# Substitutions in a minibinder against a bacterial 2Fe-2S ferredoxin

The target, a bacterial 2Fe-2S ferredoxin-type domain-containing protein: MAELKVVDRDGIEHSIEGRTGISVMETLREVEWGVAAICGGMCSCATCHIYVEGDWMQRLPAPQPDEKELLQELSGYDPARSRLSCQVQFEESLSGLKVEIAPDE

The starting design, a 79-residue minibinder: GHHFSIDSYIELHFKNFPPKSGRGLDYLREHLEIAMEHPELRREMRETFYEVLRVEDRRRIRRIFREFIKRLKKVVRAR

Backbone model:
């Protein structure tokens, strides 16, 4: 079982089973407090913006140019923590990953 | 495609910003089908499609698509 820890936009912490082999966004779009994911992970919207907590950021692959360009345009952008959850593939090695859903823009 | 349709919009979007997984097209289609049910959003979607066809800069193309997606999000969230 691979755990995903999520702080929603109301500040409430959830511990849910993360689906391995798909993106963090695809898990978060299935819950009512999660993300809208309107563009489906095509890096053309910011509905899946999250903050990655603690040292977890260093365990993720670096954001590709399309992701970085979109993130830098967001008012909530934090270069130390910001990722698009559609660009983060979830796997067993990331069990315990802790993220916060960013404010809606 | 120079003919506006939901399929040609999706193809144009994909051409510029391909998803990492195939599920992304299904998610986008779901939301665009909602837009097609609303005459004003359908007109905005068509205008977005033709504006993107006139632009070559990827950053500007992203902003054009994003502005329509923001508009669509407000309608989807109001449901």
């Amino acid at each position: 079982m691979a755990e995903l820890k999520v702080v929603d936009r109301d500040g409430i912490e959830h511990s849910i089973e993360g689906r391995t082999g798909i993106s963090v966004m695809e898990t978060l779009r299935e819950v009512e407090w999660g993300v809208a994911a309107i563009c489906g992970g095509m890096c053309s919207c910011a509905t899946c913006h999250i903050y990655v907590e603690g040292d977890w950021m260093q365990r993720l692959p670096a954001p590709q140019p399309d992701e970085k360009e979109l993130l830098q345009e967001l008012s909530g952008y934090d270069p130390a923590r910001s990722r698009l959850s559609c660009q983060v593939q979830f796997e067993e090695s990331l069990s315990g990953l802790k993220v916060e859903i960013a404010p809606d823009e | 495609g120079h003919h506006f349709s939901i399929d040609s919009y999706i193809e144009l979007h994909f051409k510029n910003f391909p998803p990492k997984s195939g599920r992304g097209l299904d998610y986008l289609r779901e939301h665009l089908e909602i837009a097609m049910e609303h005459p004003e959003l359908r007109r905005e979607m068509r205008e977005t499609f033709y504006e993107v066809l006139r632009v070559e800069d990827r950053r500007r193309i992203r902003r054009i698509f994003r502005e329509f997606i923001k508009r669509l999000k407000k309608v989807v969230r109001a449901r």

The site centred on a target loop bearing I38, C39, M42, S44 and C45, a largely nonpolar patch flanked by the acidic D66, E69, E73, D104 and E105. The binder's first two helices and their connecting loop gathered around target M42, while its fourth helix ran from the acidic residues across to target I38.

All structures and outcomes here were computed, so they are plausible predictions that no measurement has checked. Each variant was made from, and compared with, the best design so far, called the parent.

## Variant 1: G24S

G24S added a small polar side chain to binder helix 2, where glycine had only grazed target C39, G40 and M42. In silico, affinity was on par with the parent's. The serine hydrogen-bonded to the G40 backbone and lay against G40 and M42, perhaps gaining only enough to pay for desolvating its hydroxyl.

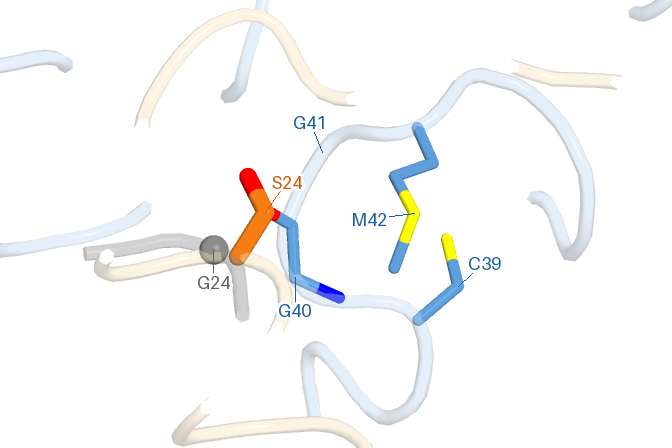
G24S beside target C39, G40, G41 and M42, with the old side chain gray, the new one orange and target residues blue. Throughout, dashed lines are the polar contacts of just the one model drawn; the text follows the consensus of the predictions, so the two can differ.

## Variant 2: P19F

P19F replaced a binder loop proline that rested on target M42. The prediction was essentially unchanged binding. Phenylalanine met the same methionine, so the larger ring apparently found little extra surface to cover.

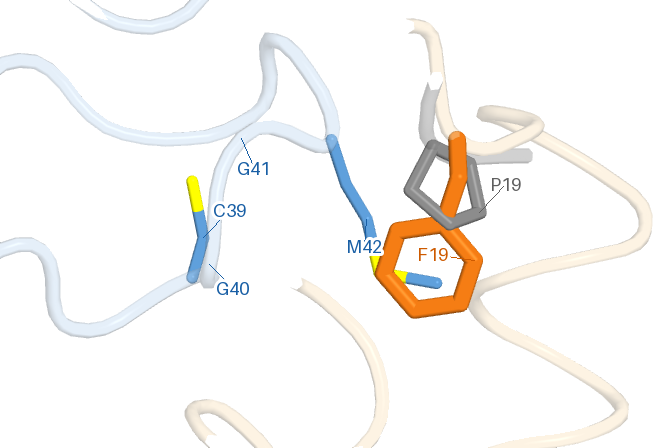
P19F with target C39, G40, G41 and M42.

## Variant 3: I69F

In binder helix 4, I69F replaced an isoleucine lying against target I38 and C45. It produced a large gain in predicted binding and became the parent. The phenylalanine kept both contacts and also reached C39 and S44, while binder H13 and L28 picked up packing against the same loop. The broad ring probably filled a space that isoleucine had left partly empty.

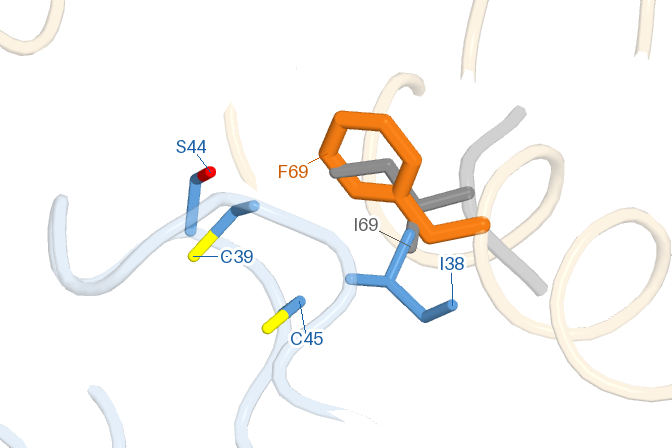
I69F with target I38, C39, S44 and C45.

## Variant 4: L25F

L25F enlarged a helix 2 leucine that contacted target M42. Computed affinity stayed level with the parent's, and leucine was kept. The ring only brushed M42, suggesting that the added bulk was not directed at the target.

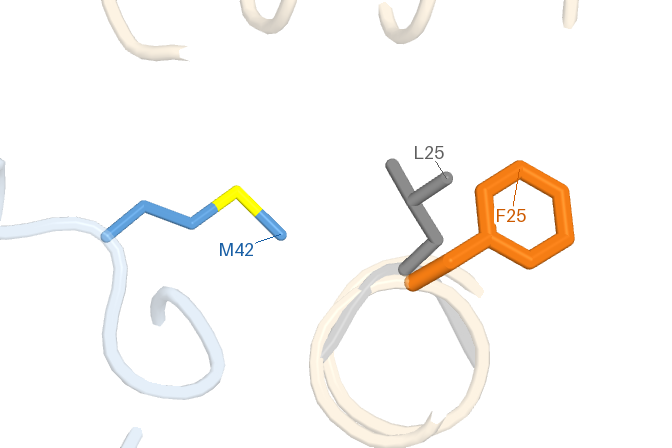
L25F with target M42.

## Variant 5: R62E

R62E reversed the charge of a helix 4 arginine that lay against target S44 and L70 and formed a salt bridge with E69. The predicted result was much weaker binding. No reliable pose emerged, so there were no new contacts to read. A carboxylate facing target D66 and E69 would probably be repelled, on top of losing the arginine's interactions.

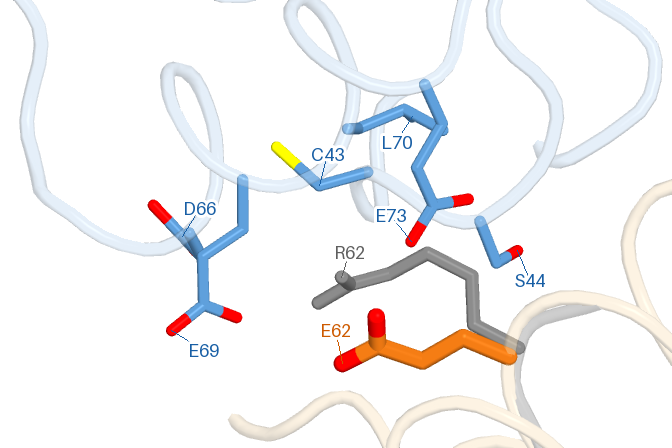
R62E laid onto the parent's pose, with target C43, S44, D66, E69, L70 and E73.

## Variant 6: F69L

F69L put a smaller aliphatic side chain in place of the ring spanning target I38, C39, S44 and C45. It caused a loss in modelled binding. Leucine held on to I38, C39 and C45 but missed S44, as isoleucine had, and binder H13 also stopped packing against S44. Hydrophobicity alone seemed insufficient without the ring's size and shape.

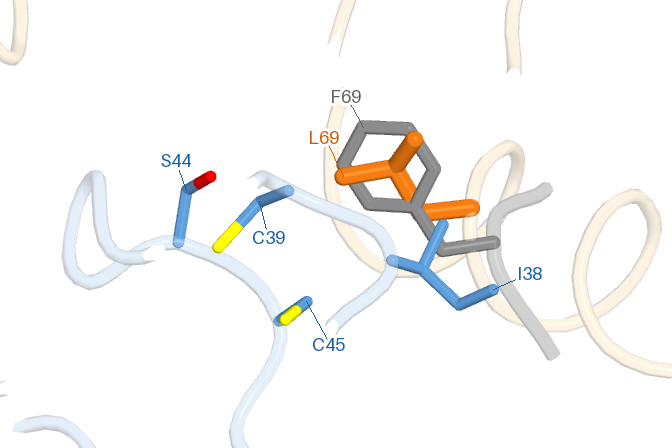
F69L with target I38, C39, S44 and C45.

## Variant 7: R63Y

R63Y exchanged a helix 4 arginine that, in this parent, scarcely reached target E73. In silico, affinity matched the parent's. Tyrosine made no lasting contact with the target, consistent with a peripheral position that had little to lose.

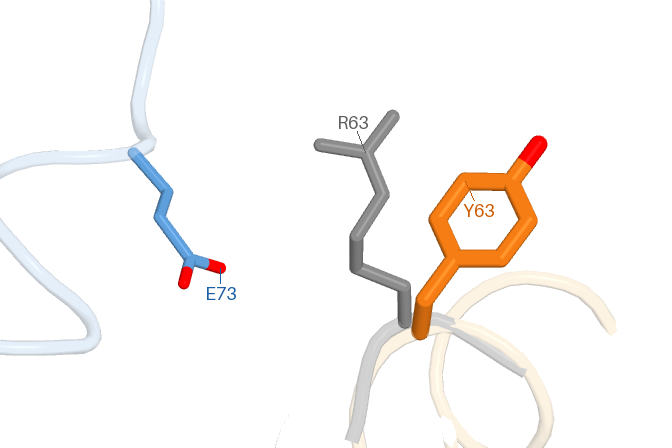
R63Y with target E73.

## Variant 8: R66H

R66H shortened a helix 4 side chain that touched target C45 and formed salt bridges with E73 and E105. The prediction was reduced binding. Histidine lay against C45 and L70 but made neither bridge. Being shorter and mostly neutral, it was probably a poor partner for these glutamates.

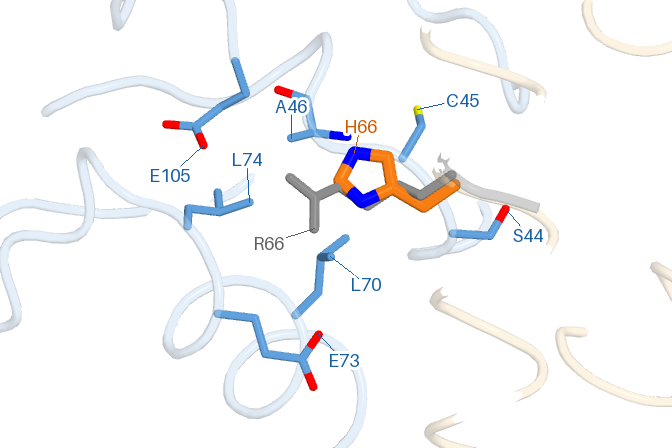
R66H with target S44, C45, A46, L70, E73, L74 and E105.

## Variant 9: Y27K

Y27K replaced a helix 2 tyrosine that covered target M25, E26, R29 and G40 and hydrogen-bonded to E26. Introduced into the parent, it lowered predicted binding. Lysine retained only the contact with R29, itself positively charged. Losing the ring's broad packing and the hydrogen bond was the likely cost.

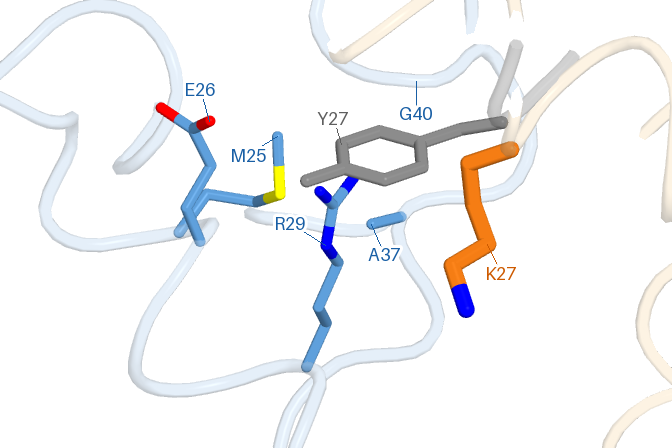
Y27K with target M25, E26, R29, A37 and G40.

## Variant 10: F14A

F14A trimmed a helix 1 phenylalanine that had no persistent contact with the target. Computed affinity improved, and the variant became the parent, now carrying I69F and F14A. Alanine made no steady contact either. Elsewhere, binder K20 traded a salt bridge with target D66 for a hydrogen bond to Q87, among other shifts. The binder may have settled differently, but the contacts did not clearly explain the gain.

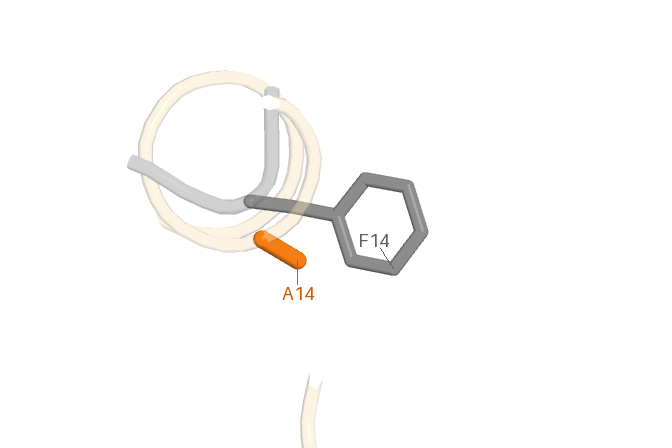
F14A, with no target residue near enough to be drawn.

## Variant 11: R59I

R59I removed the charge from a helix 4 position that formed a salt bridge with target E69. Binding was predicted to stay about the same. Isoleucine merely skimmed target E73. The lost bridge may have been worth little, or been offset by a new one between binder K20 and target D66.

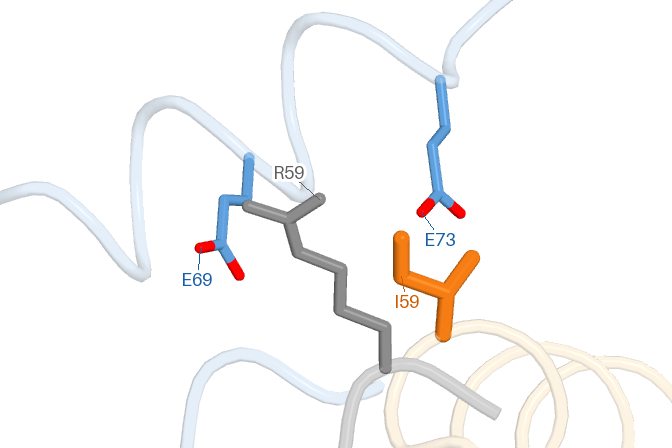
R59I with target E69 and E73.

## Variant 12: K70F

K70F put a ring on helix 4 where lysine had made glancing contact with target E105. It produced no net change in modelled binding, and lysine stayed. Phenylalanine did settle against T47 and E105, but covering this polar edge presumably offered little hydrophobic reward.

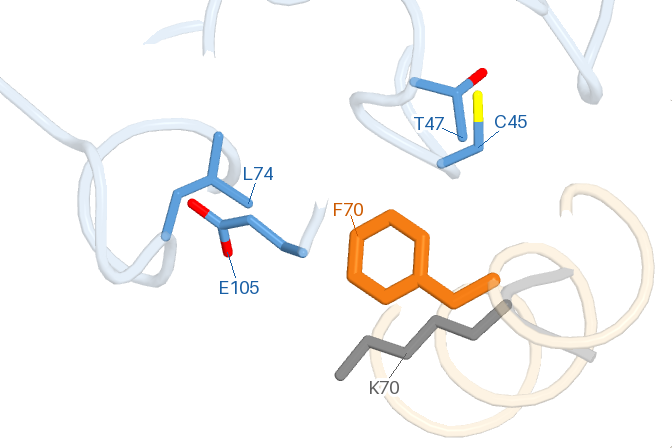
K70F with target C45, T47, L74 and E105.

## Variant 13: R62K

R62K kept the positive charge of the arginine that touched target S44 and L70 and paired with E69. In silico, affinity fell far below the parent's. Lysine preserved the salt bridge but lost both packing contacts. Taken with R62E, this suggested that charge was not enough, and that the site needed arginine's reach and flat guanidinium group.

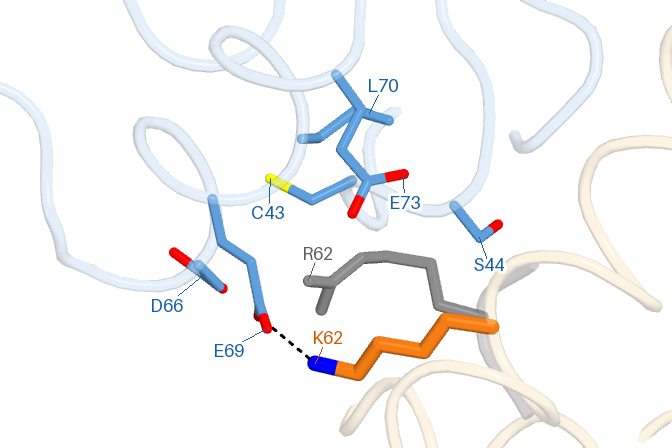
R62K with target C43, S44, D66, E69, L70 and E73.

## Variant 14: F69K

F69K placed a flexible, charged side chain where the binder's ring sat on target I38, C39, S44 and C45. The prediction was a large drop in binding. Lysine still touched I38, C39 and C45 and even hydrogen-bonded to S44. That bond probably could not repay the loss of the ring and the cost of burying a charge against a mostly nonpolar patch.

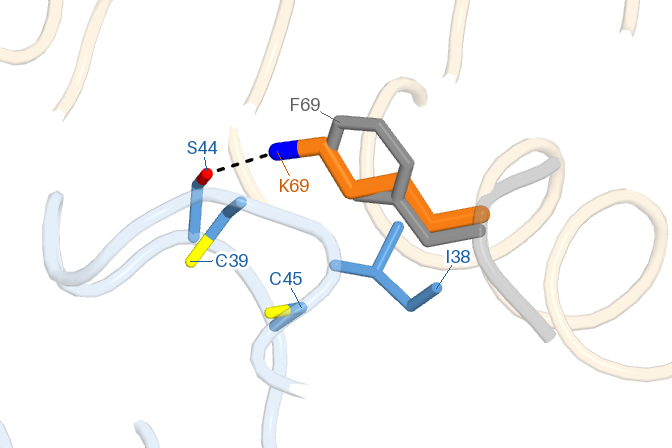
F69K with target I38, C39, S44 and C45.

## Variant 15: K73L

K73L replaced a helix 4 lysine that lay along target A36, I38 and T47 and formed a salt bridge with D104. It brought a gain in predicted binding and joined I69F and F14A in the parent. Leucine packed against I38, T47 and D104, giving up the bridge and the A36 contact. A branched nonpolar side chain probably suited the surface around I38 better, with no charge to desolvate.

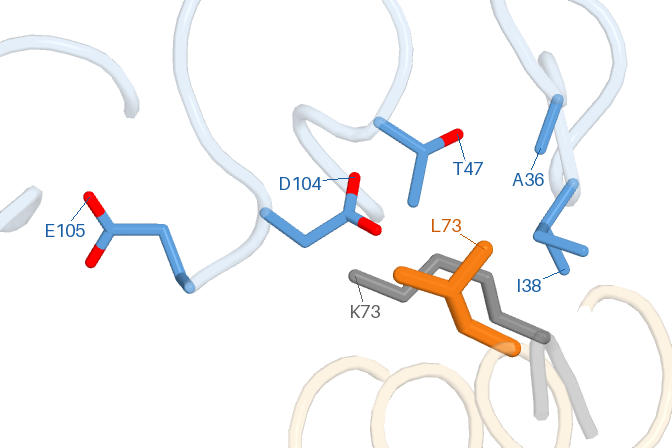
K73L with target A36, I38, T47, D104 and E105.

## Variant 16: R77Y

Near the end of helix 4, R77Y replaced an arginine that paired with target D104 but also sat near the positive target R9. Computed affinity was comparable to the parent's. Tyrosine rested on target A36, while binder R79 took over both the D104 bridge and the proximity to R9, which may have left the electrostatic balance much as before.

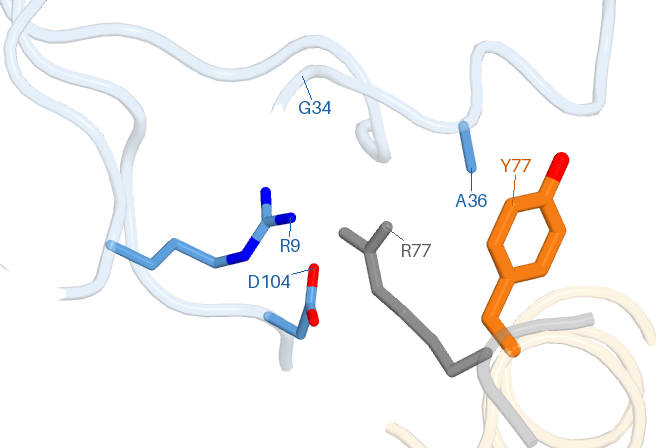
R77Y with target R9, G34, A36 and D104.

## Variant 17: G24S

G24S was tried again in the current parent, where the glycine still lightly touched target C39, G40 and M42. The prediction was again no appreciable effect on binding. Serine hydrogen-bonded to the G40 backbone and contacted M42, so in both backgrounds an added hydrogen bond seemed to bring no net benefit.

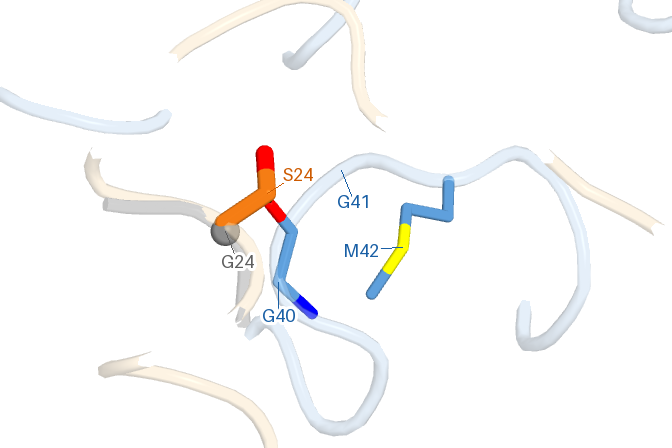
G24S with target G40, G41 and M42.

## Variant 18: L25A

L25A cut back the helix 2 leucine that leaned on target M42. It left modelled binding about where it was, and the parent was retained. Alanine hardly reached M42. Since phenylalanine had also been tolerated here, this contact was probably dispensable, with several other binder residues surrounding the methionine.

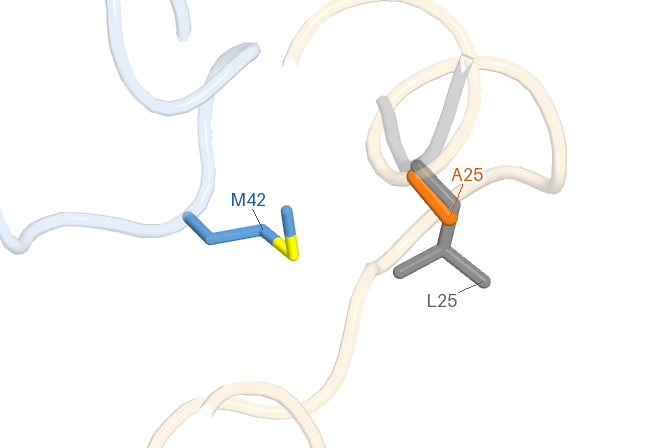
L25A with target M42.

## The resulting design and what the target favors

The best design carried F14A, I69F and K73L, and was predicted to bind far better than the start.

Its sequence: GHHFSIDSYIELHAKNFPPKSGRGLDYLREHLEIAMEHPELRREMRETFYEVLRVEDRRRIRRIFREFFKRLLKVVRAR

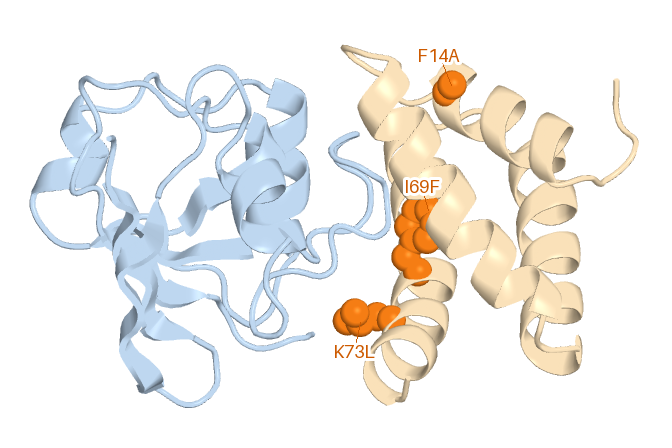
The whole final complex, with the target pale blue, the binder pale orange and the side chains that differ from the start as orange spheres.

The predictions favored nonpolar coverage of the target loop from I38 to C45. At binder position 69, phenylalanine did best, smaller aliphatic residues fell short, and lysine was strongly disfavored. One helical turn along, at 73, leucine beside target I38 was preferred to lysine, even at the price of a salt bridge.

On the acidic flank, the predictions favored arginine at binder positions 62 and 66. Position 62 accepted neither glutamate nor lysine, and in the final model its arginine bridged target D66 and E69, lay against S44 and L70, and hydrogen-bonded to the C43 backbone. Histidine was a poorer choice at 66, although that arginine's salt bridges were absent from the final model. Across the site, binder position 27 favored tyrosine over lysine against target M25, E26, R29 and G40. Away from the interface, alanine was preferred to phenylalanine at 14, for unclear reasons.

Binder positions 19, 24, 25, 59, 63, 70 and 77 were indifferent to the substitutions tried, so extra rings around target M42 or at the polar rim offered no predicted advantage. Overall, the predictions favored keeping binder Y27, R62, R66, F69 and L73 at the interface, and avoiding lysine over target I38 or a shorter or acidic side chain in place of those two arginines.